# Reading a Helical-Repeat Surface Around W108

W108 is the landmark of this site: a broad, flat tryptophan on a strand of the target, open to a binder's greasy side chains. The target is a HEAT repeat domain-containing protein from Cellulosimicrobium, and the sequence used here may be one domain of it. HEAT repeats are pairs of helices that stack into an extended surface.

Everything said here about structure or binding is calculated, and nothing has been measured.

Around W108 the target offers several helices rich in charge. R22, R25, E29, E36 and R39 lie toward one side, while T69, R70, G74 and E77 lie nearer the tryptophan. The binder is a small three-helix protein. In the starting design, its third helix does most of the work: I69 and L70 rest against W108, Y56 meets W14, E29 and V32, and R57 pairs with E29. I9, on the first helix, also reaches W108.

Target sequence: MSHPEVLARRYLGWLLLTEGTRAERLRAEAEVGVSEEVRSCVEHDADPLPLLDALVAQAVASEDERLVTRLGAGLVEEAVVGRPDLAGRIAARCRAEPAWSEVVRGAWVDERRARDLPPPLGALVTVLKG

Starting design: DLYDYFLRIIEQMPLSDEDKEELIDLVDELFERFREIIADIEDDGDDPYSRSVRAYRARSLAEKIKAIILLRLRRR

Predicted structure:
């Protein structure tokens, strides 16, 4: 994996393109490989947390609510839902770091699954009923 | 259908009818913009690039809709 701080910066920059003008959105489409690299790490790497830490820290430091909510509803939600092996470690980060808690609030989790998450994740996530 | 999914989600949110209608209008606008960017060229290719682009479009749209709903919930 490339240096996590660099890859995180590239991903967040790519996310901003998706929020931009029509020309910027078309450029984001042409550069979709950036997104695929990051998502592959989150889905398949043995330890994607250094990358997720960098993403969370940089998104919150940007003070751009769009980046924070997009990261929460995207990669962080995928980690919470799709990587149960990471749930305890993500929960510990939420207890220790306000930035992690802020981002995790944007993750959408159904009510049944939210009840099974280690504290404080179930109380932080956006819970879907039904 | 992703559109129907989000309409059902919005209907169940603890928001006023007025806020729900505004969210639905925003969702409609986002779906319209995505269709315009796609140019409606029906390229059903199975090559890795075509699959990546289709996956990106769906994820990006879903994430944007989730973000708009979250930001509206936080304002009330």
């Amino acid at each position: 994996m490339s240096h996590p701080e660099v890859l995180a910066r590239r991903y967040l920059g790519w996310l901003l393109l998706t929020e931009g003008t029509r020309a910027e959105r078309l450029r984001a489409e042409a550069e979709v490989g950036v997104s695929e690299e990051v998502r592959s790490c989150v889905e398949h790497d043995a330890d994607p947390l250094p990358l997720l830490d960098a993403l969370v820290a940089q998104a919150v430091a940007s003070e751009d609510e769009r980046l924070v909510t997009r990261l929460g509803a995207g990669l962080v939600e995928e980690a919470v839902v799709g990587r149960p092996d990471l749930a305890g470690r993500i929960a510990a980060r939420c207890r220790a770091e306000p930035a992690w808690s802020e981002v995790v609030r944007g993750a959408w989790v159904d009510e049944r699954r939210a009840r099974d998450l280690p504290p404080p994740l179930g109380a932080l996530v956006t819970v879907l009923k039904g | 259908d992703l559109y129907d999914y989000f309409l059902r989600i919005i209907e169940q949110m603890p928001l006023s009818d007025e806020d729900k209608e505004e969210l639905i209008d925003l969702v409609d606008e986002l779906f319209e913009r995505f269709r315009e960017i796609i140019a409606d060229i029906e390229d059903d290719g199975d090559d890795p690039y075509s699959r990546s682009v289709r996956a990106y479009r769906a994820r990006s749209l879903a994430e944007k809709i989730k973000a708009i709903i979250l930001l509206r919930l936080r304002r009330r």

## The W108 strand and the R22–R25 helix

What happens when K66 and R74, both on the binder's third helix, change together as K66R and R74A? K66 lies against A73 and W108 and forms a salt bridge with E77. R74 only grazes T69, R105 and G106.

Prediction: this variant is expected to be a far weaker binder, so the working design stays as it is. The model gives no reliable placement for the new side chains, leaving no contacts to interpret. Arginine keeps lysine's positive charge, so charge alone doesn't explain the drop, and the paired mutations can't be separated.

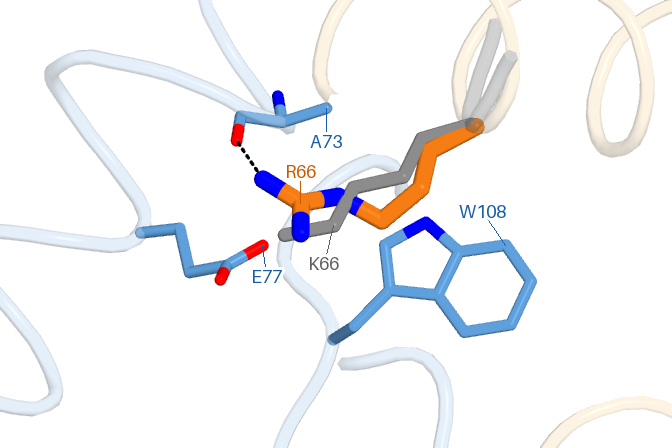
Close-up of K66R, with the old side chain gray, the new one orange, and target residues A73, E77 and W108 blue. Each close-up shows one of several predicted models, with close polar atoms joined by dashes; the text follows the consensus of the predictions, so the two can differ.

Next, consider I37 on the binder's second helix. It makes only slight contact with R22, R25 and E29. What does I37D do?

Prediction: a far stronger binder is expected, and I37D enters the working design. D37 forms salt bridges with both R22 and R25. The likely reason is simple charge: an acid suits a pair of arginines better than an oily side chain does.

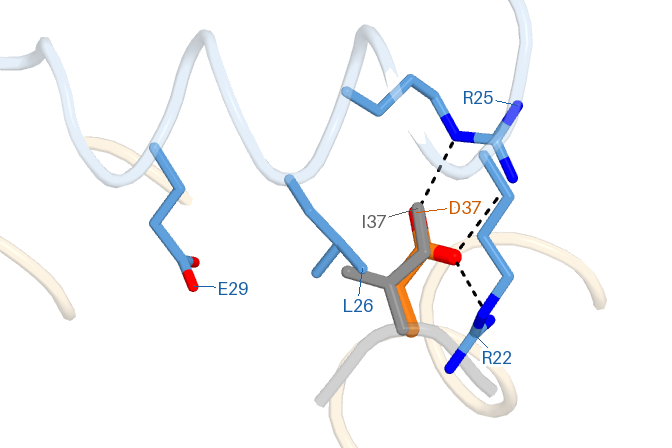
Close-up of I37D beside target residues R22, R25, L26 and E29.

Back at the tryptophan, I69 on the third helix rests on W108. How much does its size matter if it becomes alanine, I69A?

Prediction: the variant is expected to be a much weaker binder, and I69 is kept. A69 still touches W108, but with far less surface, which probably costs nonpolar contact. I9 and Q12 pick up L128 and K129, and Y56 picks up T18. Meanwhile, the binder's R33 moves off R25, and the backbone of its E36 loses a hydrogen bond to R22. The gains evidently don't compensate.

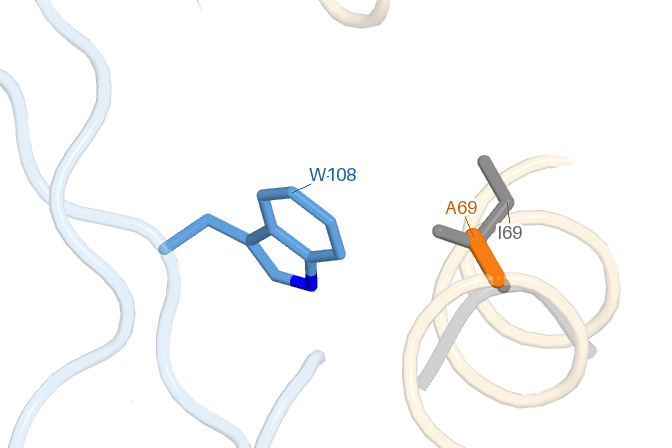
Close-up of I69A at target residue W108.

## The R70 groove and the G106 turn

Two third-helix mutations now come together: E63M and L70F. E63 pairs with R70 and lies along R70 and G74, but sits near the like-charged E78. L70 covers T69, G106, W108 and T126. What does swapping both do?

Prediction: this variant is expected to bind about as well as the working design, which is unchanged. M63 spreads over L15, R70, A73 and G74. F70 touches T69, R105 and G106 but gives up W108 and T126. A plausible reading is that new nonpolar contact offsets what is lost, though the pair hides each mutation's share.

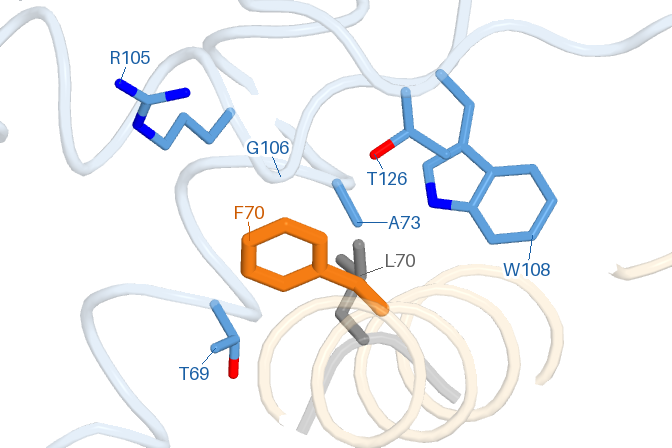
Close-up of L70F with target residues T69, A73, R105, G106, W108 and T126.

One turn of helix from residue 60, K64 hydrogen-bonds to the backbone of T18 and lies against T18 and R70. What if its charge is removed but its polar character kept, as in K64Q?

Prediction: a stronger binder is expected, and K64Q joins the working design. Q64 keeps the hydrogen bond to T18's backbone and touches E19 and R70. Removing a positive charge beside R70 probably helps. Elsewhere, the binder's E36 gains a salt bridge with R25 and Y56 a hydrogen bond to E29's backbone, while R59 loses its salt bridge with the target's E36.

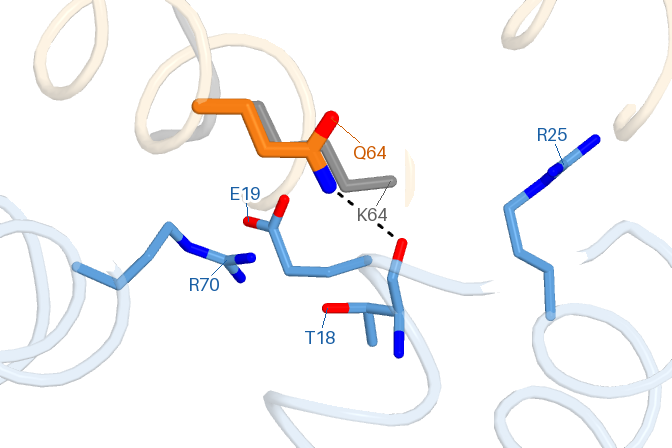
Close-up of K64Q near target residues T18, E19, R25 and R70.

## The E29 ridge

I41, in the loop after the second helix, has only a passing contact with E29. L71, on the third helix, rests on E65 and T69. What do I41N and L71F do as a pair?

Prediction: the two are expected to leave binding essentially level, and neither is carried forward. N41 hydrogen-bonds to E29, while F71 keeps E65 but leaves T69. The new polar contact may be offset by losses nearby: Y56 and R57 give up hydrogen bonds to the backbones of E29 and R25, and D37 ends up close to the like-charged E29.

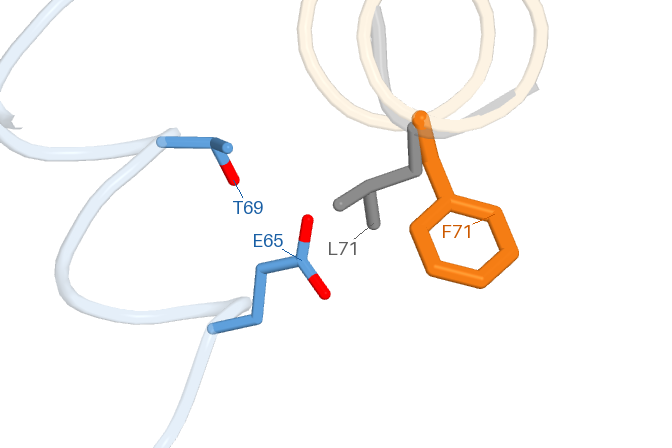
Close-up of L71F at target residues E65 and T69.

Now D37 is returned to isoleucine while V53, which rests on E29 from the third helix, becomes phenylalanine: D37I with V53F. D37 currently holds R22 and R25. Where does that leave the variant?

Prediction: it is expected to match the working design, which keeps D37 and V53. I37 now lies on E29, F53 hardly meets it, and the binder's E36 loses its salt bridge with R25. The contacts don't explain why so much lost pairing costs so little. V53F may compensate, or D37 may matter less in this later background; the pair can't say which.

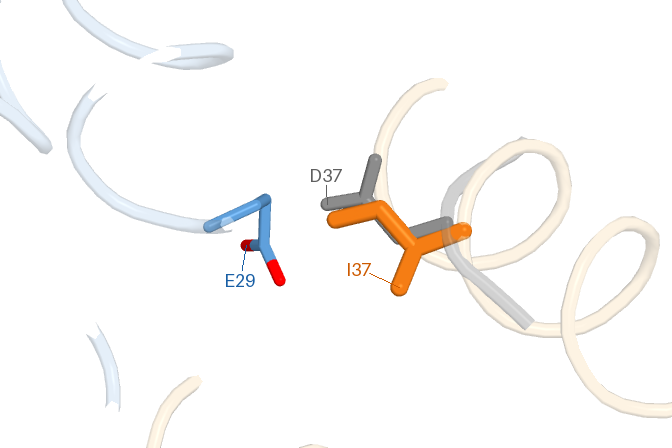
Close-up of D37I beside target residue E29, with the old binder laid onto the new pose.

## Between R70, E78 and the strands

E63 has a salt bridge with R70 and contact with R70 and G74, but the target's E78 is close by. What does neutralizing it with E63Q do?

Prediction: little change is expected, and E63 stays. Q63 replaces the salt bridge with a hydrogen bond to R70 and keeps its contact with R70 and G74. Weaker attraction to R70 is probably balanced by relief from E78's like charge.

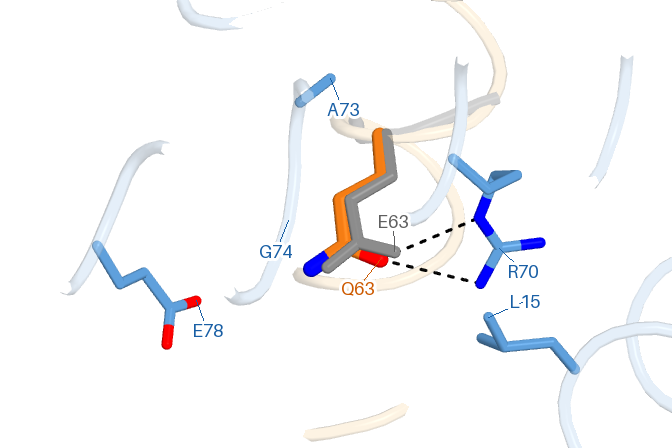
Close-up of E63Q among target residues L15, R70, A73, G74 and E78.

What if a polar side chain faces the strands instead? L70Q replaces the leucine lying on G106, W108 and T126, and R75Q changes a residue with no lasting contact to the target.

Prediction: the variant is expected to perform on a par with the working design, which stands. Q70 touches T69 and G106 and hydrogen-bonds to T126 and to R105's backbone, but leaves W108. These polar contacts may stand in for the lost nonpolar one. R75Q still touches nothing steadily, and its effect isn't isolated.

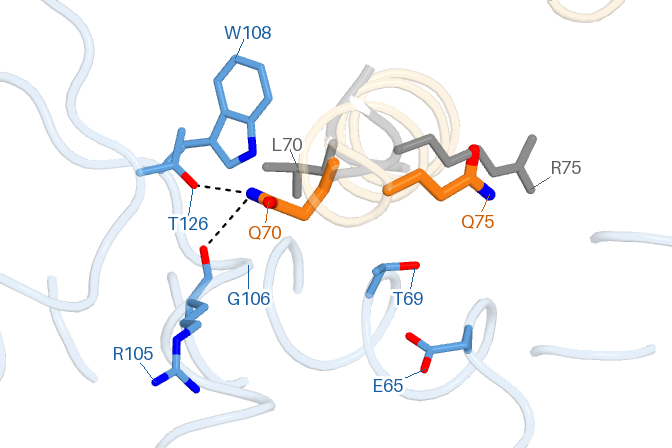
Close-up of L70Q and R75Q with target residues E65, T69, R105, G106, W108 and T126.

## From E29 to R25 and T69

V53 rests on E29. What does one extra carbon do in V53I?

Prediction: binding is expected to be much the same, so valine remains. I53 lies on E29 just as V53 does, and Q64 loses its hydrogen bond to T18's backbone. The added bulk seems to find no new partner on the target.

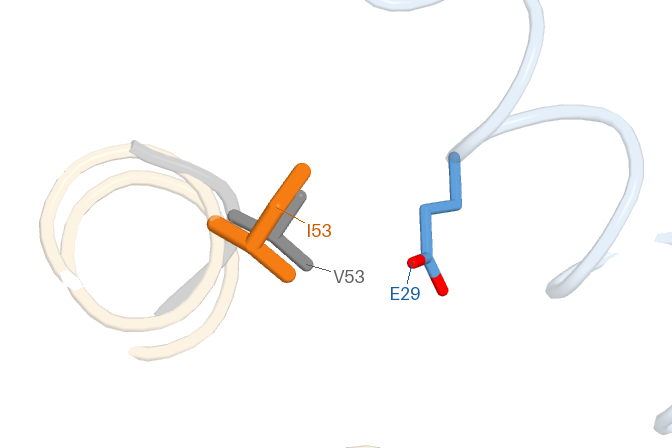
Close-up of V53I at target residue E29.

R33, on the second helix, lies against R25 despite their matching charges. A67, on the third, just brushes T69. What happens when they change together, as R33I and A67S?

Prediction: a stronger binder is expected, and both mutations join the working design. I33 still lies on R25, now without a second positive charge, while S67 hydrogen-bonds to T69 and touches R70. Either change could plausibly help, but the credit can't be divided.

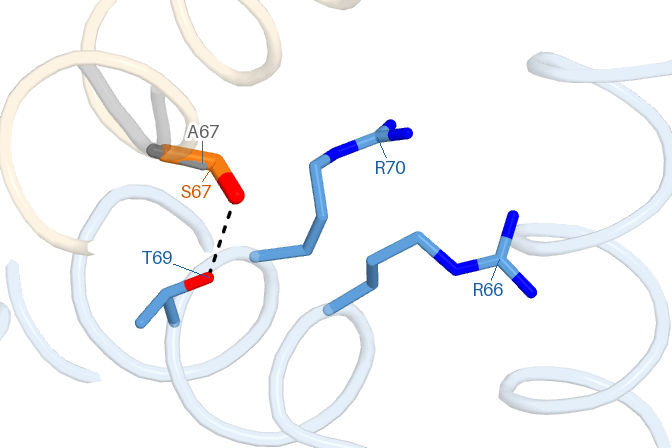
Close-up of A67S with target residues R66, T69 and R70.

## The E36 and T18 flanks

S52, at the start of the third helix, hydrogen-bonds to the target's E36. What does a long, positive side chain do there, in S52R?

Prediction: no real change in binding is expected, and serine is retained. R52 forms a salt bridge with the target's E36. Perhaps the stronger charge pairing is offset by the cost of holding a long, flexible side chain in place.

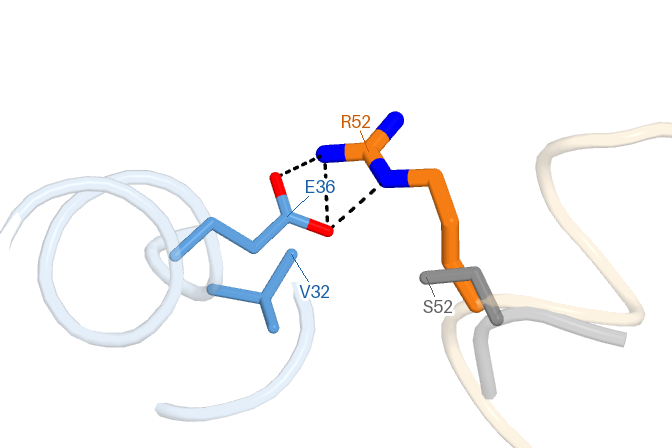
Close-up of S52R near target residues V32 and E36.

S60 hydrogen-bonds to R70 from the middle of the third helix. What does one more methyl group do, in S60T?

Prediction: the variant is expected to be neither stronger nor weaker to any clear degree, and S60 stays. T60 lies against T18 and drops the bond to R70, while Q64 regains its hydrogen bond to T18's backbone. One contact appears to be traded for another.

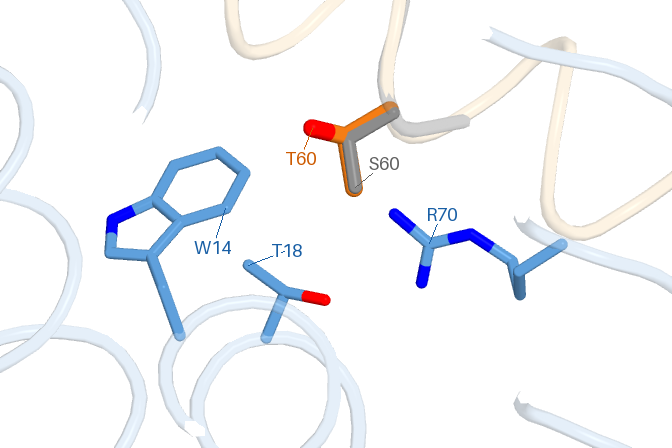
Close-up of S60T beside target residues W14, T18 and R70.

How does V53I behave alongside Q12E? Q12, on the first helix, has no lasting contact with the target, and V53 rests on E29.

Prediction: a weaker binder is expected, and neither mutation is kept. E12 still touches nothing steadily, and I53 lies on E29 as before. Since V53I alone was level in an earlier background, suspicion falls on Q12E or the combination. The direct contacts don't explain it, though the binder's E36 loses its salt bridge with R25.

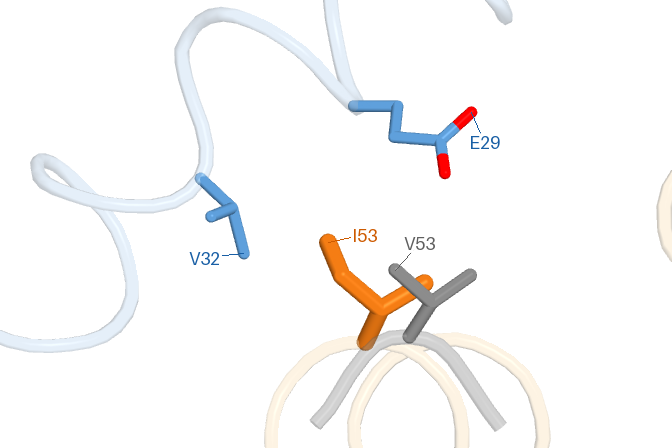
Close-up of V53I with target residues E29 and V32.

What does an acid do at position 60? S60D replaces the serine bonded to R70, and R75Q again changes a residue without a steady partner.

Prediction: binding is expected to hold level, leaving the working design unchanged. D60 forms a salt bridge with R70 and both touches and hydrogen-bonds to T18. The added charge pairing may be paid for by stripping water from the acid.

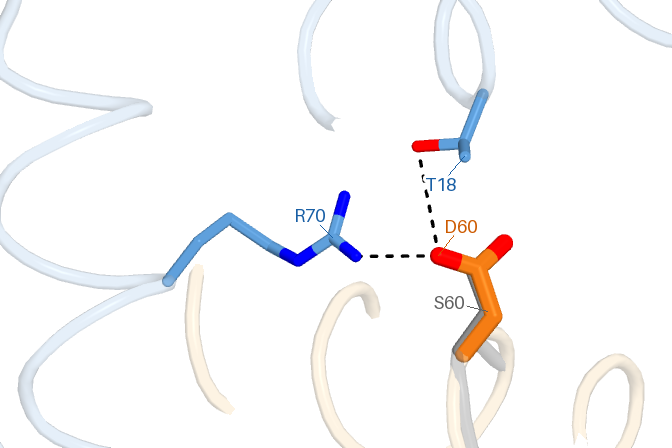
Close-up of S60D at target residues T18 and R70.

Q64 lies on E19 and R70. What does a ring do in its place, in Q64H?

Prediction: a far weaker binder is expected, and Q64 is retained. H64 touches the same two residues, so its own contacts don't explain the loss. The clue lies elsewhere: I33, E36 and D37 of the binder all lose contacts with R25, while I9 and Q12 gain L128 and Q12 also bonds to K129, backbone to backbone.

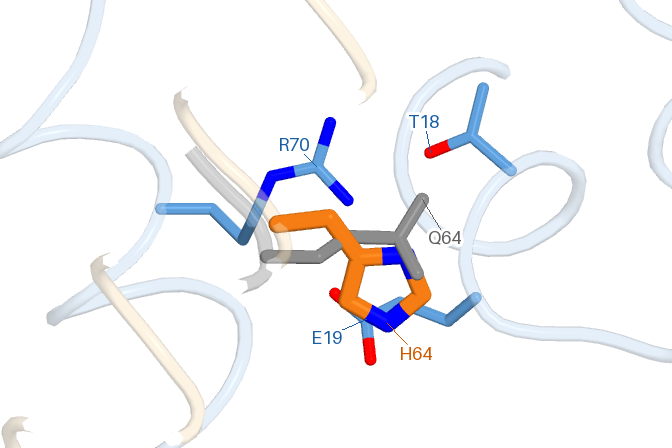
Close-up of Q64H with target residues T18, E19 and R70.

## The whole interface

The best design overall is the working design carrying I37D, K64Q, R33I and A67S. It is expected to be a far stronger binder than the starting design.

Final design: DLYDYFLRIIEQMPLSDEDKEELIDLVDELFEIFREDIADIEDDGDDPYSRSVRAYRARSLAEQIKSIILLRLRRR

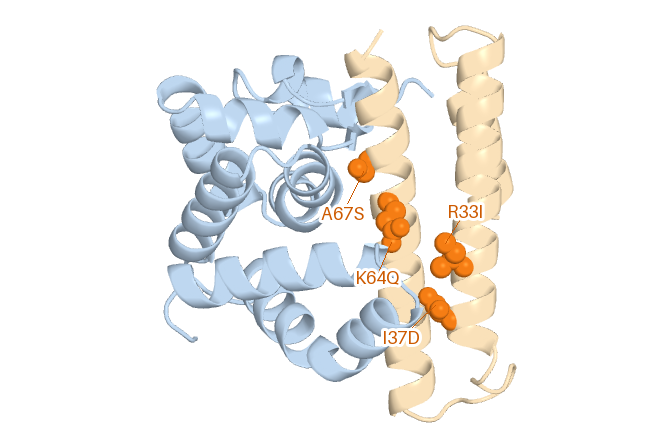
The whole final complex, target pale blue and binder pale orange, with the side chains that differ from the start as orange spheres.

## What this target wants from a binder

The predictions favor a nonpolar anchor on W108. Position 69 needs bulk, since alanine there is costly; position 70 is more forgiving, accepting phenylalanine or glutamine in the pairs tried. K66, between W108 and E77, is best left alone, although its one test also included R74A.

Near R22 and R25, the predictions favor acids at 36 and 37 and a nonpolar residue at 33. The case for D37 is strong in the starting background but less certain later, and I33 was tested only with S67.

Beside R70, position 64 favors a neutral, polar glutamine over lysine, and histidine is best avoided. Positions 52, 53, 60 and 63 tolerate the changes tried, some of them only in pairs.

What to avoid is extra positive charge beside the target's arginines, a shrunken contact on W108, and, more tentatively, an acid at 12. Both I69A and Q64H also lose contacts on the R22–R25 helix while gaining them near L128, so holding both sides of the site at once seems to matter.